# Mutating a minibinder against a Mycobacteroides polyketide cyclase

The target is a polyketide cyclase from Mycobacteroides.

Target sequence: MNQVERRASGSRVEALFRRPGAKNTAVQPLWYAETESVIAAPRGDVWQTIVDVHGWPRWGNFLPFRSRGPLVEGVAMALGFGRRGWIVVPLARWLVVRHADTLCWGGGIPGLHIRHWVMLEEIAPDVVRVRHGEGVQGAVARVLPGFLRRPYGAILGLVVNRGLERRFRPHVTG

Starting binder: SDEEDKAIKEFAKSMAKSIKNLLTPEEIEEIKKLLRKDIKDTKKWIKKKSKSKKKNIKIAVKVAKAFLKFYERLLKELE

Predicted structure:
């Protein structure tokens, strides 16, 4: 593991749950997991891997995306495995598509709003911190037990980040 | 529902394939231990909360049951 010290940036996660036009009374996510990886590669290259959302199974086969159109904010999307299996996230959309900075999607039902994010930080020339996480907000999220997310958080950190790190190892060319 | 159950099964299979491909046996064993613990805790939580008539708790129980099915299937695929 690299000796790069983790940098505090909790405010970026909070911003993902703000909704335009809503009162500015942010409700902290009651239930989320986040992990990070440090990738020695140009920020643009890491970004291109992340926004190739249908290619994730080749390096981090964890979140089988189906976009209903181009990868731009507002476009509908779904989580599913092939034609047979859809993980139901009602009204899911690409919520933030900020080039080389943030990809966030979300959806849900009243009382259970889901946000999933991948955020990039350049911490040195050609060294990128990737923050990868998921959180839920709302009245239902407040009653979910905190322990329920632990295996999911561990899997997110060990599998997805490991896949991304392997993708960018110096002896592996894309 | 049958569609939801199929989606959970396929997601767990895909995840298990990734875990086996990317992680060491020691890391896989740690995941299995965590899954066993959380499966036990989730069953207890569901039993405790399943009598509730409160709308938000009923929805949360439904969510927890989906996680339980996913975790149980994932553990099966890793054993």
């Amino acid at each position: 593991m690299n000796q790069v010290e983790r940098r505090a940036s909790g405010s970026r996660v909070e911003a993902l749950f703000r909704r335009p036009g809503a009162k500015n009374t942010a409700v902290q996510p009651l239930w989320y997991a986040e992990t990070e990886s440090v990738i020695a590669a140009p920020r643009g290259d890491v970004w291109q891997t992340i926004v190739d959302v249908h290619g994730w199974p080749r390096w981090g086969n964890f979140l089988p995306f189906r976009s209903r159109g181009p990868l731009v904010e507002g476009v509908a999307m779904a989580l599913g495995f092939g034609r047979r299996g859809w993980i139901v996230v009602p009204l899911a959309r690409w919520l933030v598509v900020r080039h080389a900075d943030t990809l966030c999607w979300g959806g849900g039902i009243p009382g259970l709003h889901i946000r999933h994010w991948v955020m990039l930080e350049e911490i040195a020339p050609d060294v990128v911190r990737v923050r990868h996480g998921e959180g839920v907000q709302g009245a239902v999220a407040r009653v979910l037990p905190g322990f329920l997310r632990r295996p999911y958080g561990a899997i997110l950190g060990l599998v997805v980040n490991r896949g991304l790190e392997r993708r960018f190892r110096p002896h592996v060319t894309g | 529902s049958d569609e939801e159950d199929k989606a959970i099964k396929e997601f767990a299979k895909s995840m298990a394939k990734s875990i086996k491909n990317l992680l060491t046996p020691e890391e896989i064993e740690e995941i299995k231990k965590l899954l066993r613990k959380d499966i036990k805790d989730t069953k207890k939580w569901i039993k405790k909360k399943s009598k509730s008539k409160k709308k938000n708790i009923k929805i949360a129980v439904k969510v927890a049951k989906a996680f339980l099915k996913f975790y149980e299937r994932l553990l099966k695929e890793l054993e």

Every structure and outcome here is computed, and none comes from a binding measurement.

## Leu22Lys

Problem: The starting binder is the first baseline. Its Leu22, in helix 1, rests on target Val159, Arg162, Gly163 and Arg166. What does Leu22Lys do?

Solution: Predicted affinity is lower. Lys22 retains only target Arg166, probably trading nonpolar packing for repulsion between positive charges.

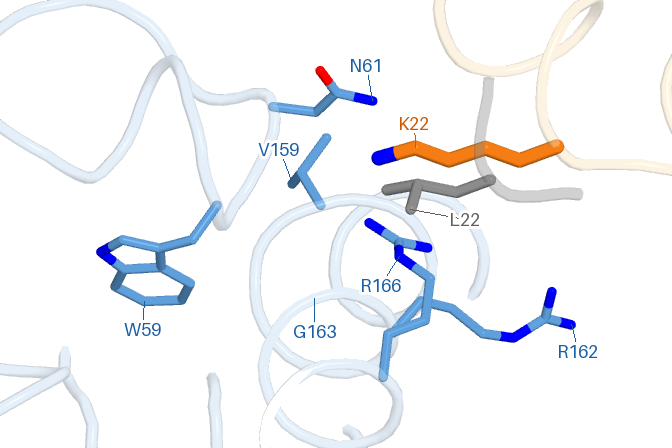
Leu22Lys near target Val159, Arg162 and Arg166, with the old side chain gray, the new orange and target residues blue. The close-ups each come from a single predicted structure, whose polar contacts are dashed; the text counts only contacts that most of the models share.

## Phe11Tyr, Ile19Phe, Leu22Asp, Leu34Val

Problem: Binder Phe11 touches target Phe62, Leu63 and Ile87; Ile19 meets target Ile155 and Val159; Leu22 lies beside target Arg166, and Leu34 on target Pro151. How do Phe11Tyr, Ile19Phe, Leu22Asp and Leu34Val fare?

Solution: They bring a predicted loss. Asp22 hydrogen-bonds to target Asn61 and pairs with target Arg166, but all four positions give up nonpolar contact, which may outweigh those bonds.

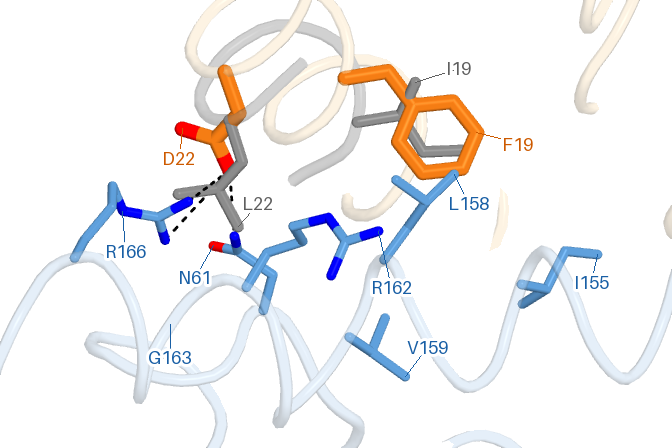
Leu22Asp and Ile19Phe near target Asn61, Ile155 and Arg166.

## Met15Phe, Leu22Ile, Glu27Pro, Asn56Gly

Problem: Binder Met15 contacts target Phe62 and Ile155, Leu22 target Val159, Glu27 target Arg162, and Asn56 target Ala139 and Val140. What follows from Met15Phe, Leu22Ile, Glu27Pro and Asn56Gly?

Solution: The predicted loss is large, and no reliable binding arrangement emerges. Proline and glycine can destabilize helices, though this step isolates neither.

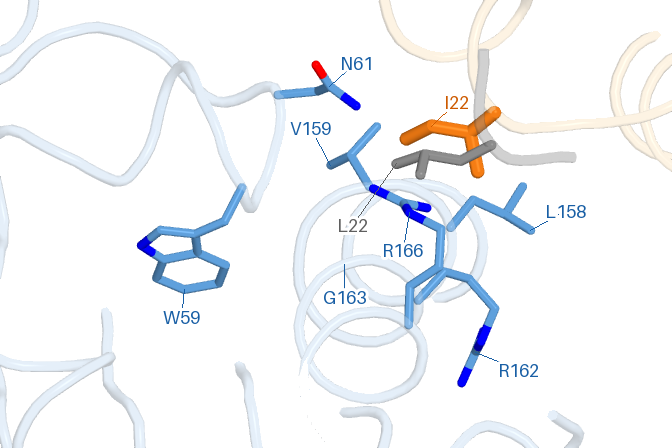
Leu22Ile near target Val159, Arg162 and Arg166.

## Glu27Asn, Leu74His

Problem: In binder helix 2, Glu27 forms a salt bridge with target Arg162; in helix 3, Leu74 grazes target Ile155. What about Glu27Asn with Leu74His?

Solution: Predicted affinity is much lower, and the binder shifts. Asn27 only brushes target Leu158, and His74 has no lasting partner. Losing the charge pair plausibly contributes.

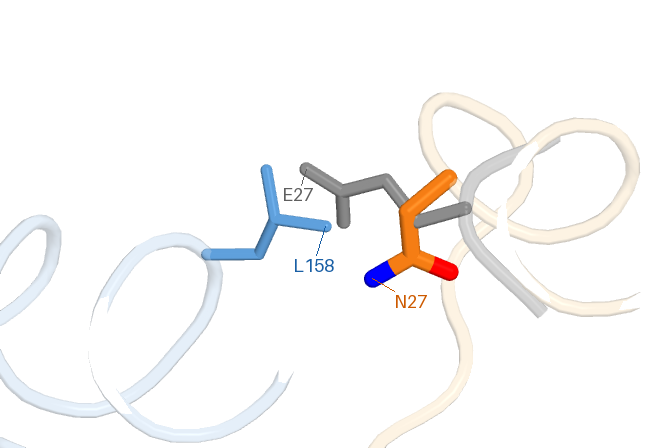
Glu27Asn beside target Leu158.

## Asn21Gln

Problem: Binder Asn21 lightly touches target Arg166. Does Asn21Gln matter?

Solution: Predicted affinity is essentially unchanged, so the baseline stands. Gln21 makes no consistent contact, but there seems to be little to lose.

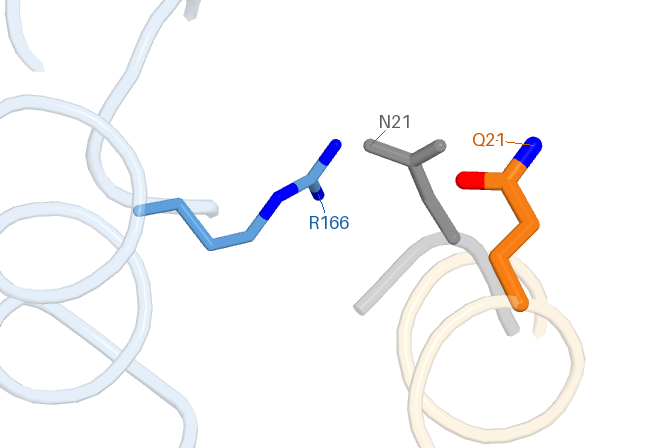
Asn21Gln beside target Arg166.

## Ala7Asn, Leu23Trp, Asn56Phe, Ala64Phe

Problem: Binder Ala7 meets target Gly85 and Trp86; loop residue Leu23 covers target Leu158, Val159 and Arg162; Asn56 touches target Val140; Ala64 skims target Leu148. What do Ala7Asn, Leu23Trp, Asn56Phe and Ala64Phe yield?

Solution: A large predicted loss results. Trp23 keeps its partners, Asn7 hydrogen-bonds to target Phe81, and the phenylalanines reach target Ile109, Leu144 and Tyr152. However, the binder moves, perhaps displaced by the added bulk.

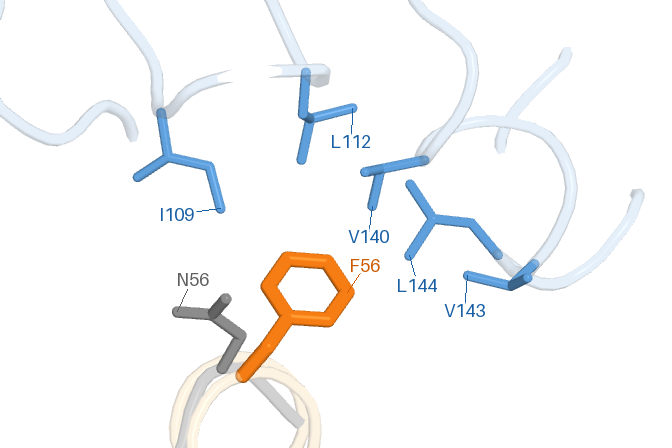
Asn56Phe near target Ile109, Val140 and Leu144.

## Ala7Ser, Phe11Asn, Ile19Lys, Leu23Phe

Problem: Binder Ala7, Phe11, Ile19 and Leu23 touch target Trp86, Leu63, Ile155 and Leu158, respectively, among others. How do Ala7Ser, Phe11Asn, Ile19Lys and Leu23Phe compare?

Solution: Predicted affinity is lower. The binder repositions, with Phe23 on target Phe62 and Val159, while the other three largely disengage. Polar groups probably suit their greasy surroundings poorly.

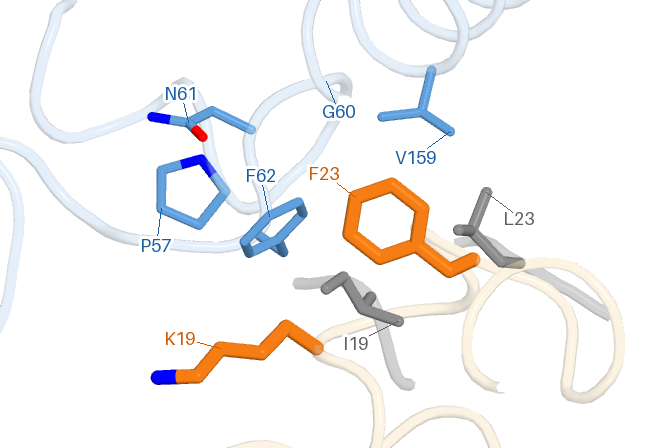
Leu23Phe and Ile19Lys near target Pro57, Phe62 and Val159.

## Leu23Phe

Problem: Binder Leu23 sits against target Leu158, Val159 and Arg162. What does Leu23Phe do alone?

Solution: The prediction hardly moves, and Leu23 stays. The ring keeps the same partners, suggesting that the previous step's loss involves the other mutations.

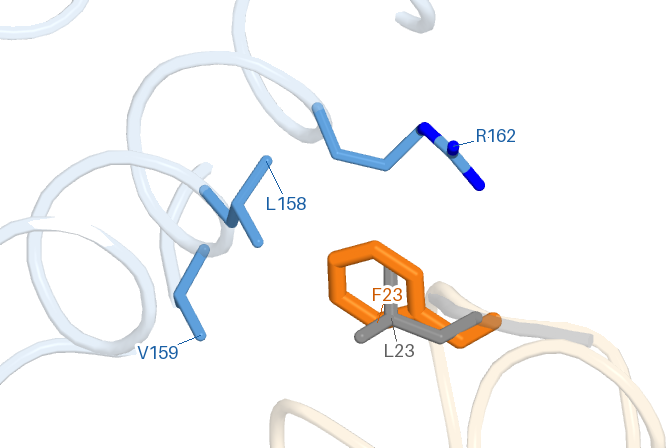
Leu23Phe beside target Leu158, Val159 and Arg162.

## Phe11Tyr, Asn21Arg

Problem: Binder Phe11 contacts target Phe62, Leu63 and Ile87, while Asn21 grazes target Arg166. What comes of Phe11Tyr with Asn21Arg?

Solution: Predicted affinity is about level, leaving the baseline in place. Tyr11 lies against target Leu63 and Phe81, so either ring may serve. Arg21 approaches target Arg166 without evident net cost.

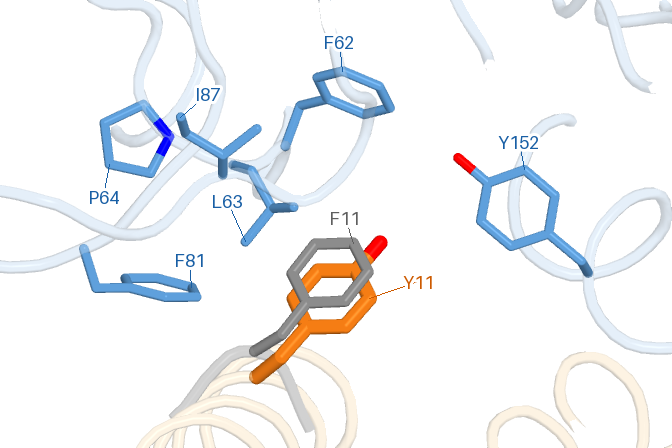
Phe11Tyr near target Phe62, Leu63 and Phe81.

## Met15Phe

Problem: Binder Met15, in helix 1, touches target Phe62 and Ile155. What does Met15Phe do alone?

Solution: It gives a predicted gain and enters the baseline. Phe15 nestles against target Tyr152 and Ile155, while binder Phe11 exchanges target Phe62 for Leu79. A rigid ring likely fills this hydrophobic site better, a benefit its earlier companions apparently masked.

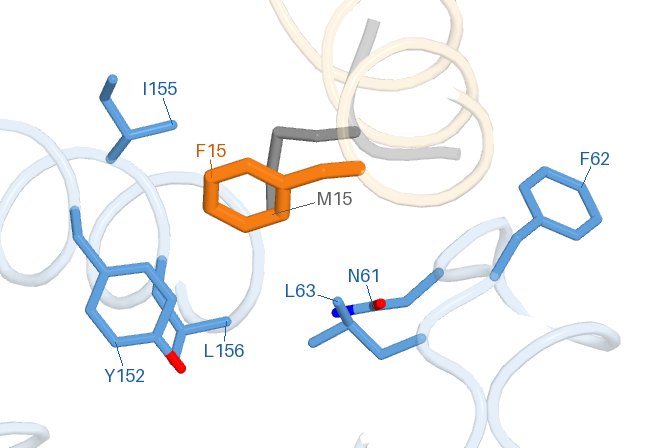
Met15Phe near target Phe62, Tyr152 and Ile155.

## Glu4Trp, Ile31Leu

Problem: Binder Glu4 just reaches target Trp86, and Ile31 now only skims target Ile155. What is the effect of Glu4Trp with Ile31Leu?

Solution: This step is a predicted loss. Trp4 finds target Val88, and Leu31 has no stable partner. These small contact changes do not explain the result.

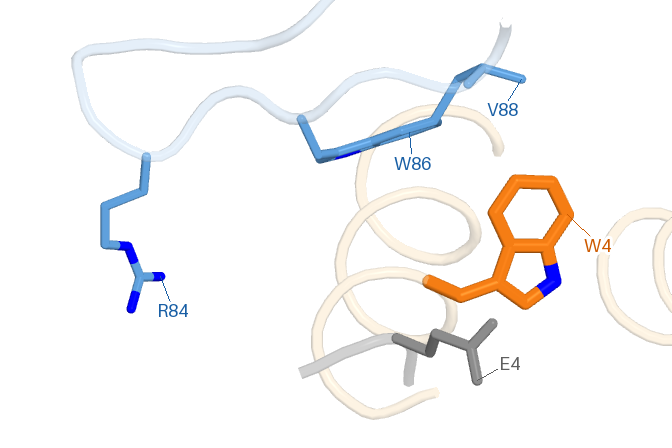
Glu4Trp near target Trp86 and Val88.

## Glu4Asp, Glu10Asp, Glu27Asp, Ile31Ala

Problem: Binder Glu4 and Ile31 brush target Trp86 and Ile155; Glu10 touches target Phe81; Glu27 pairs with target Arg162. How do Glu4Asp, Glu10Asp, Glu27Asp and Ile31Ala fare?

Solution: Predicted affinity is higher, and all four join the baseline. Asp4 pairs with target Arg84, and Asp10 keeps target Phe81. Asp27 adds target Leu158 to its salt bridge, while binder Ala31 and Leu35 settle on target Ile155. Shorter side chains may let helix 2 sit closer.

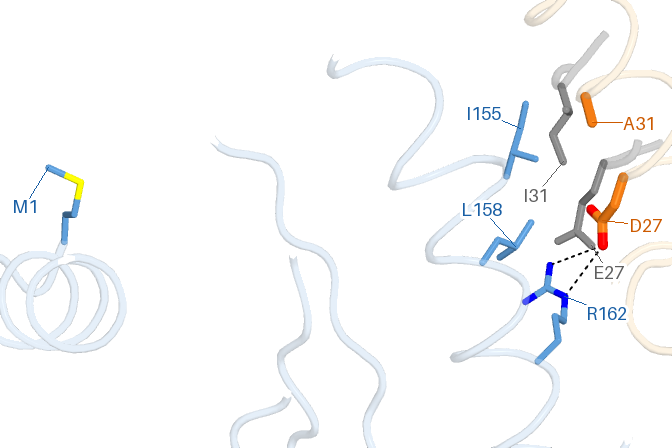
Glu27Asp and Ile31Ala near target Ile155, Leu158 and Arg162.

## Leu23Ile, Asp38Ala

Problem: Binder Leu23 covers target Leu158, Val159 and Arg162; Asp38 pairs with target Arg150 and touches target Pro151. What happens with Leu23Ile and Asp38Ala?

Solution: Predicted affinity falls sharply. Ile23 misses target Val159, and Ala38 keeps only target Pro151. Either altered branching or the missing polar group could be responsible.

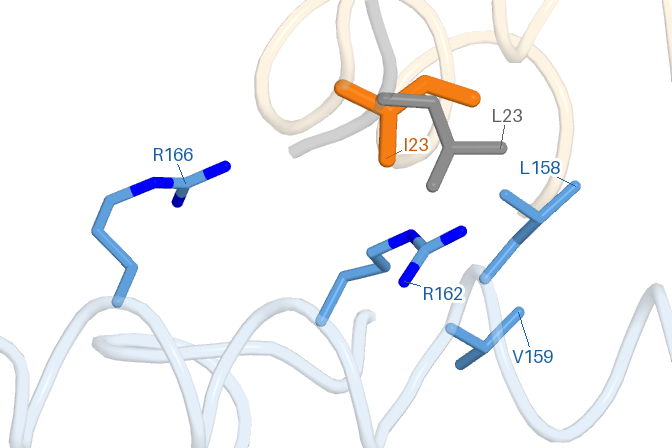
Leu23Ile near target Leu158, Val159 and Arg162.

## Glu3Leu, Ala31Glu

Problem: Binder Glu3 forms a salt bridge with target Arg83, and Ala31 rests on target Ile155. What do Glu3Leu and Ala31Glu bring?

Solution: They bring a large predicted loss and a shifted binder. Leu3 meets target Arg84 without a charge pair, and Glu31 leaves target Ile155, whose nonpolar surface probably disfavors a carboxylate.

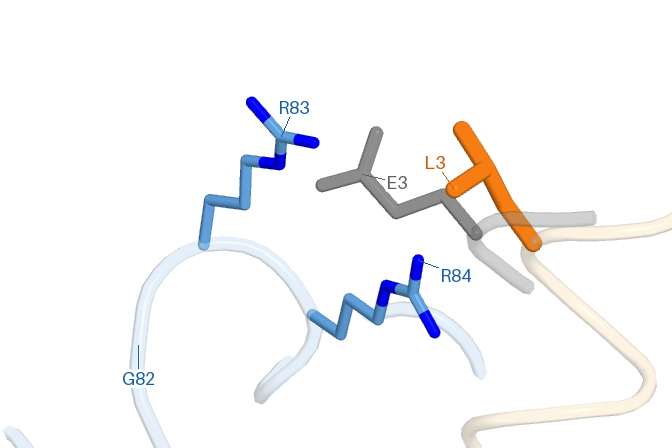
Glu3Leu near target Arg83 and Arg84.

## Asp27Glu

Problem: Binder Asp27 touches target Leu158 and pairs with target Arg162. What does Asp27Glu do?

Solution: Predicted affinity is much lower. The salt bridge survives, but contact with target Leu158 disappears, and binder Phe11 loses target Pro64 and Leu79. In this baseline, side-chain length evidently matters, possibly by setting how the binder sits.

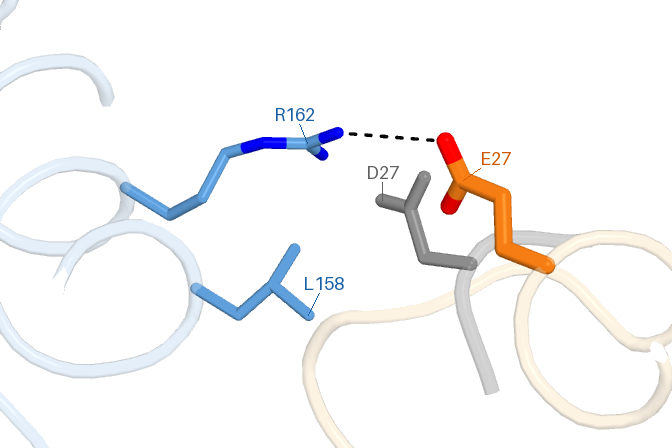
Asp27Glu beside target Leu158 and Arg162.

## Asp38Ser, Phe67Asn

Problem: Binder Asp38 engages target Arg150 and Pro151, while Phe67, in helix 3, leans on target Leu148. How does Asp38Ser with Phe67Asn compare?

Solution: The pair earns a predicted gain and is carried forward. Ser38 hydrogen-bonds to the backbone of target Phe147, and Asn67 to that of target Leu148. These bonds may more than replace the salt bridge, though neither mutation is tested alone.

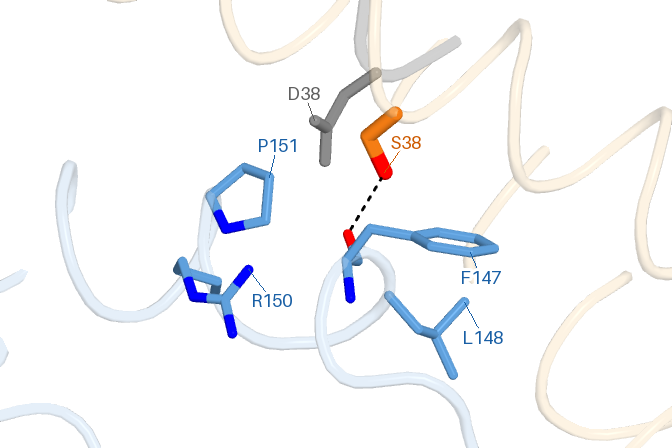
Asp38Ser near target Phe147, Arg150 and Pro151.

## Tyr71Arg

Problem: Binder Tyr71 hydrogen-bonds to the backbone of target Leu148 and Tyr152, and lies against both and target Pro151. What does Tyr71Arg do?

Solution: Predicted affinity is lower. Arg71 merely touches target Leu148, and binder Asn67 loses its hydrogen bond. Tyrosine's ring and hydroxyl likely provide a fit that flexible arginine cannot.

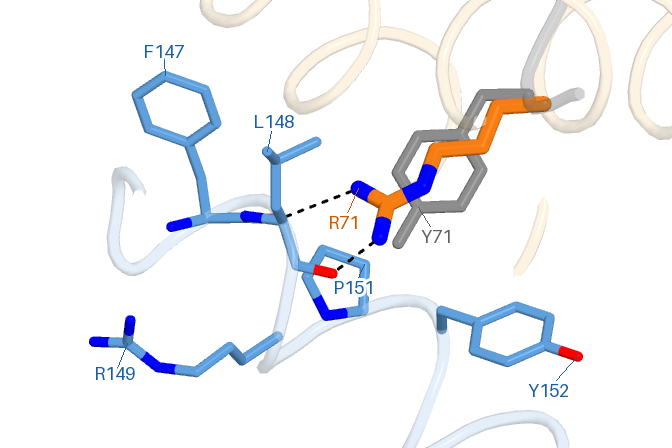
Tyr71Arg near target Leu148, Pro151 and Tyr152.

## The resulting design

The best design carries Glu4Asp, Glu10Asp, Met15Phe, Glu27Asp, Ile31Ala, Asp38Ser and Phe67Asn. Its predicted affinity is far higher than the starting binder's, with a confidently modelled interface.

Final binder: SDEDDKAIKDFAKSFAKSIKNLLTPEDIEEAKKLLRKSIKDTKKWIKKKSKSKKKNIKIAVKVAKANLKFYERLLKELE

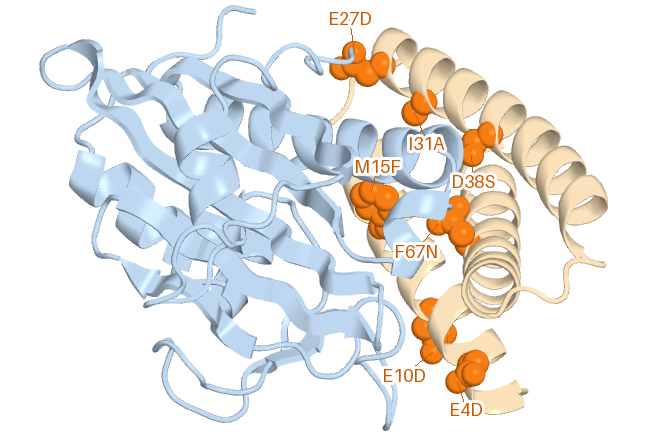
The final complex, with the target pale blue, the binder pale orange and side chains differing from the start as orange spheres.

## What this target wants

Along binder helix 1, the predictions favor aromatic rings at 11 and 15, against target Leu63 and Tyr152, followed by nonpolar Ile19, Leu22 and Leu or Phe at 23, along the target helix bearing Ile155 and Val159. In helix 2, they favor short Asp27 facing target Arg162, in combination with small Ala31 against target Ile155. Around target Phe147 and Leu148, they favor backbone hydrogen bonds from binder Ser38, Asn67 and Tyr71.

The predictions disfavor lysine at binder position 22, arginine at 71 and, in the improved design, glutamate at 27. Less certainly, since the mutations come in groups, they argue against charges at 19 or 31, aspartate at 22, and adding several bulky rings at once.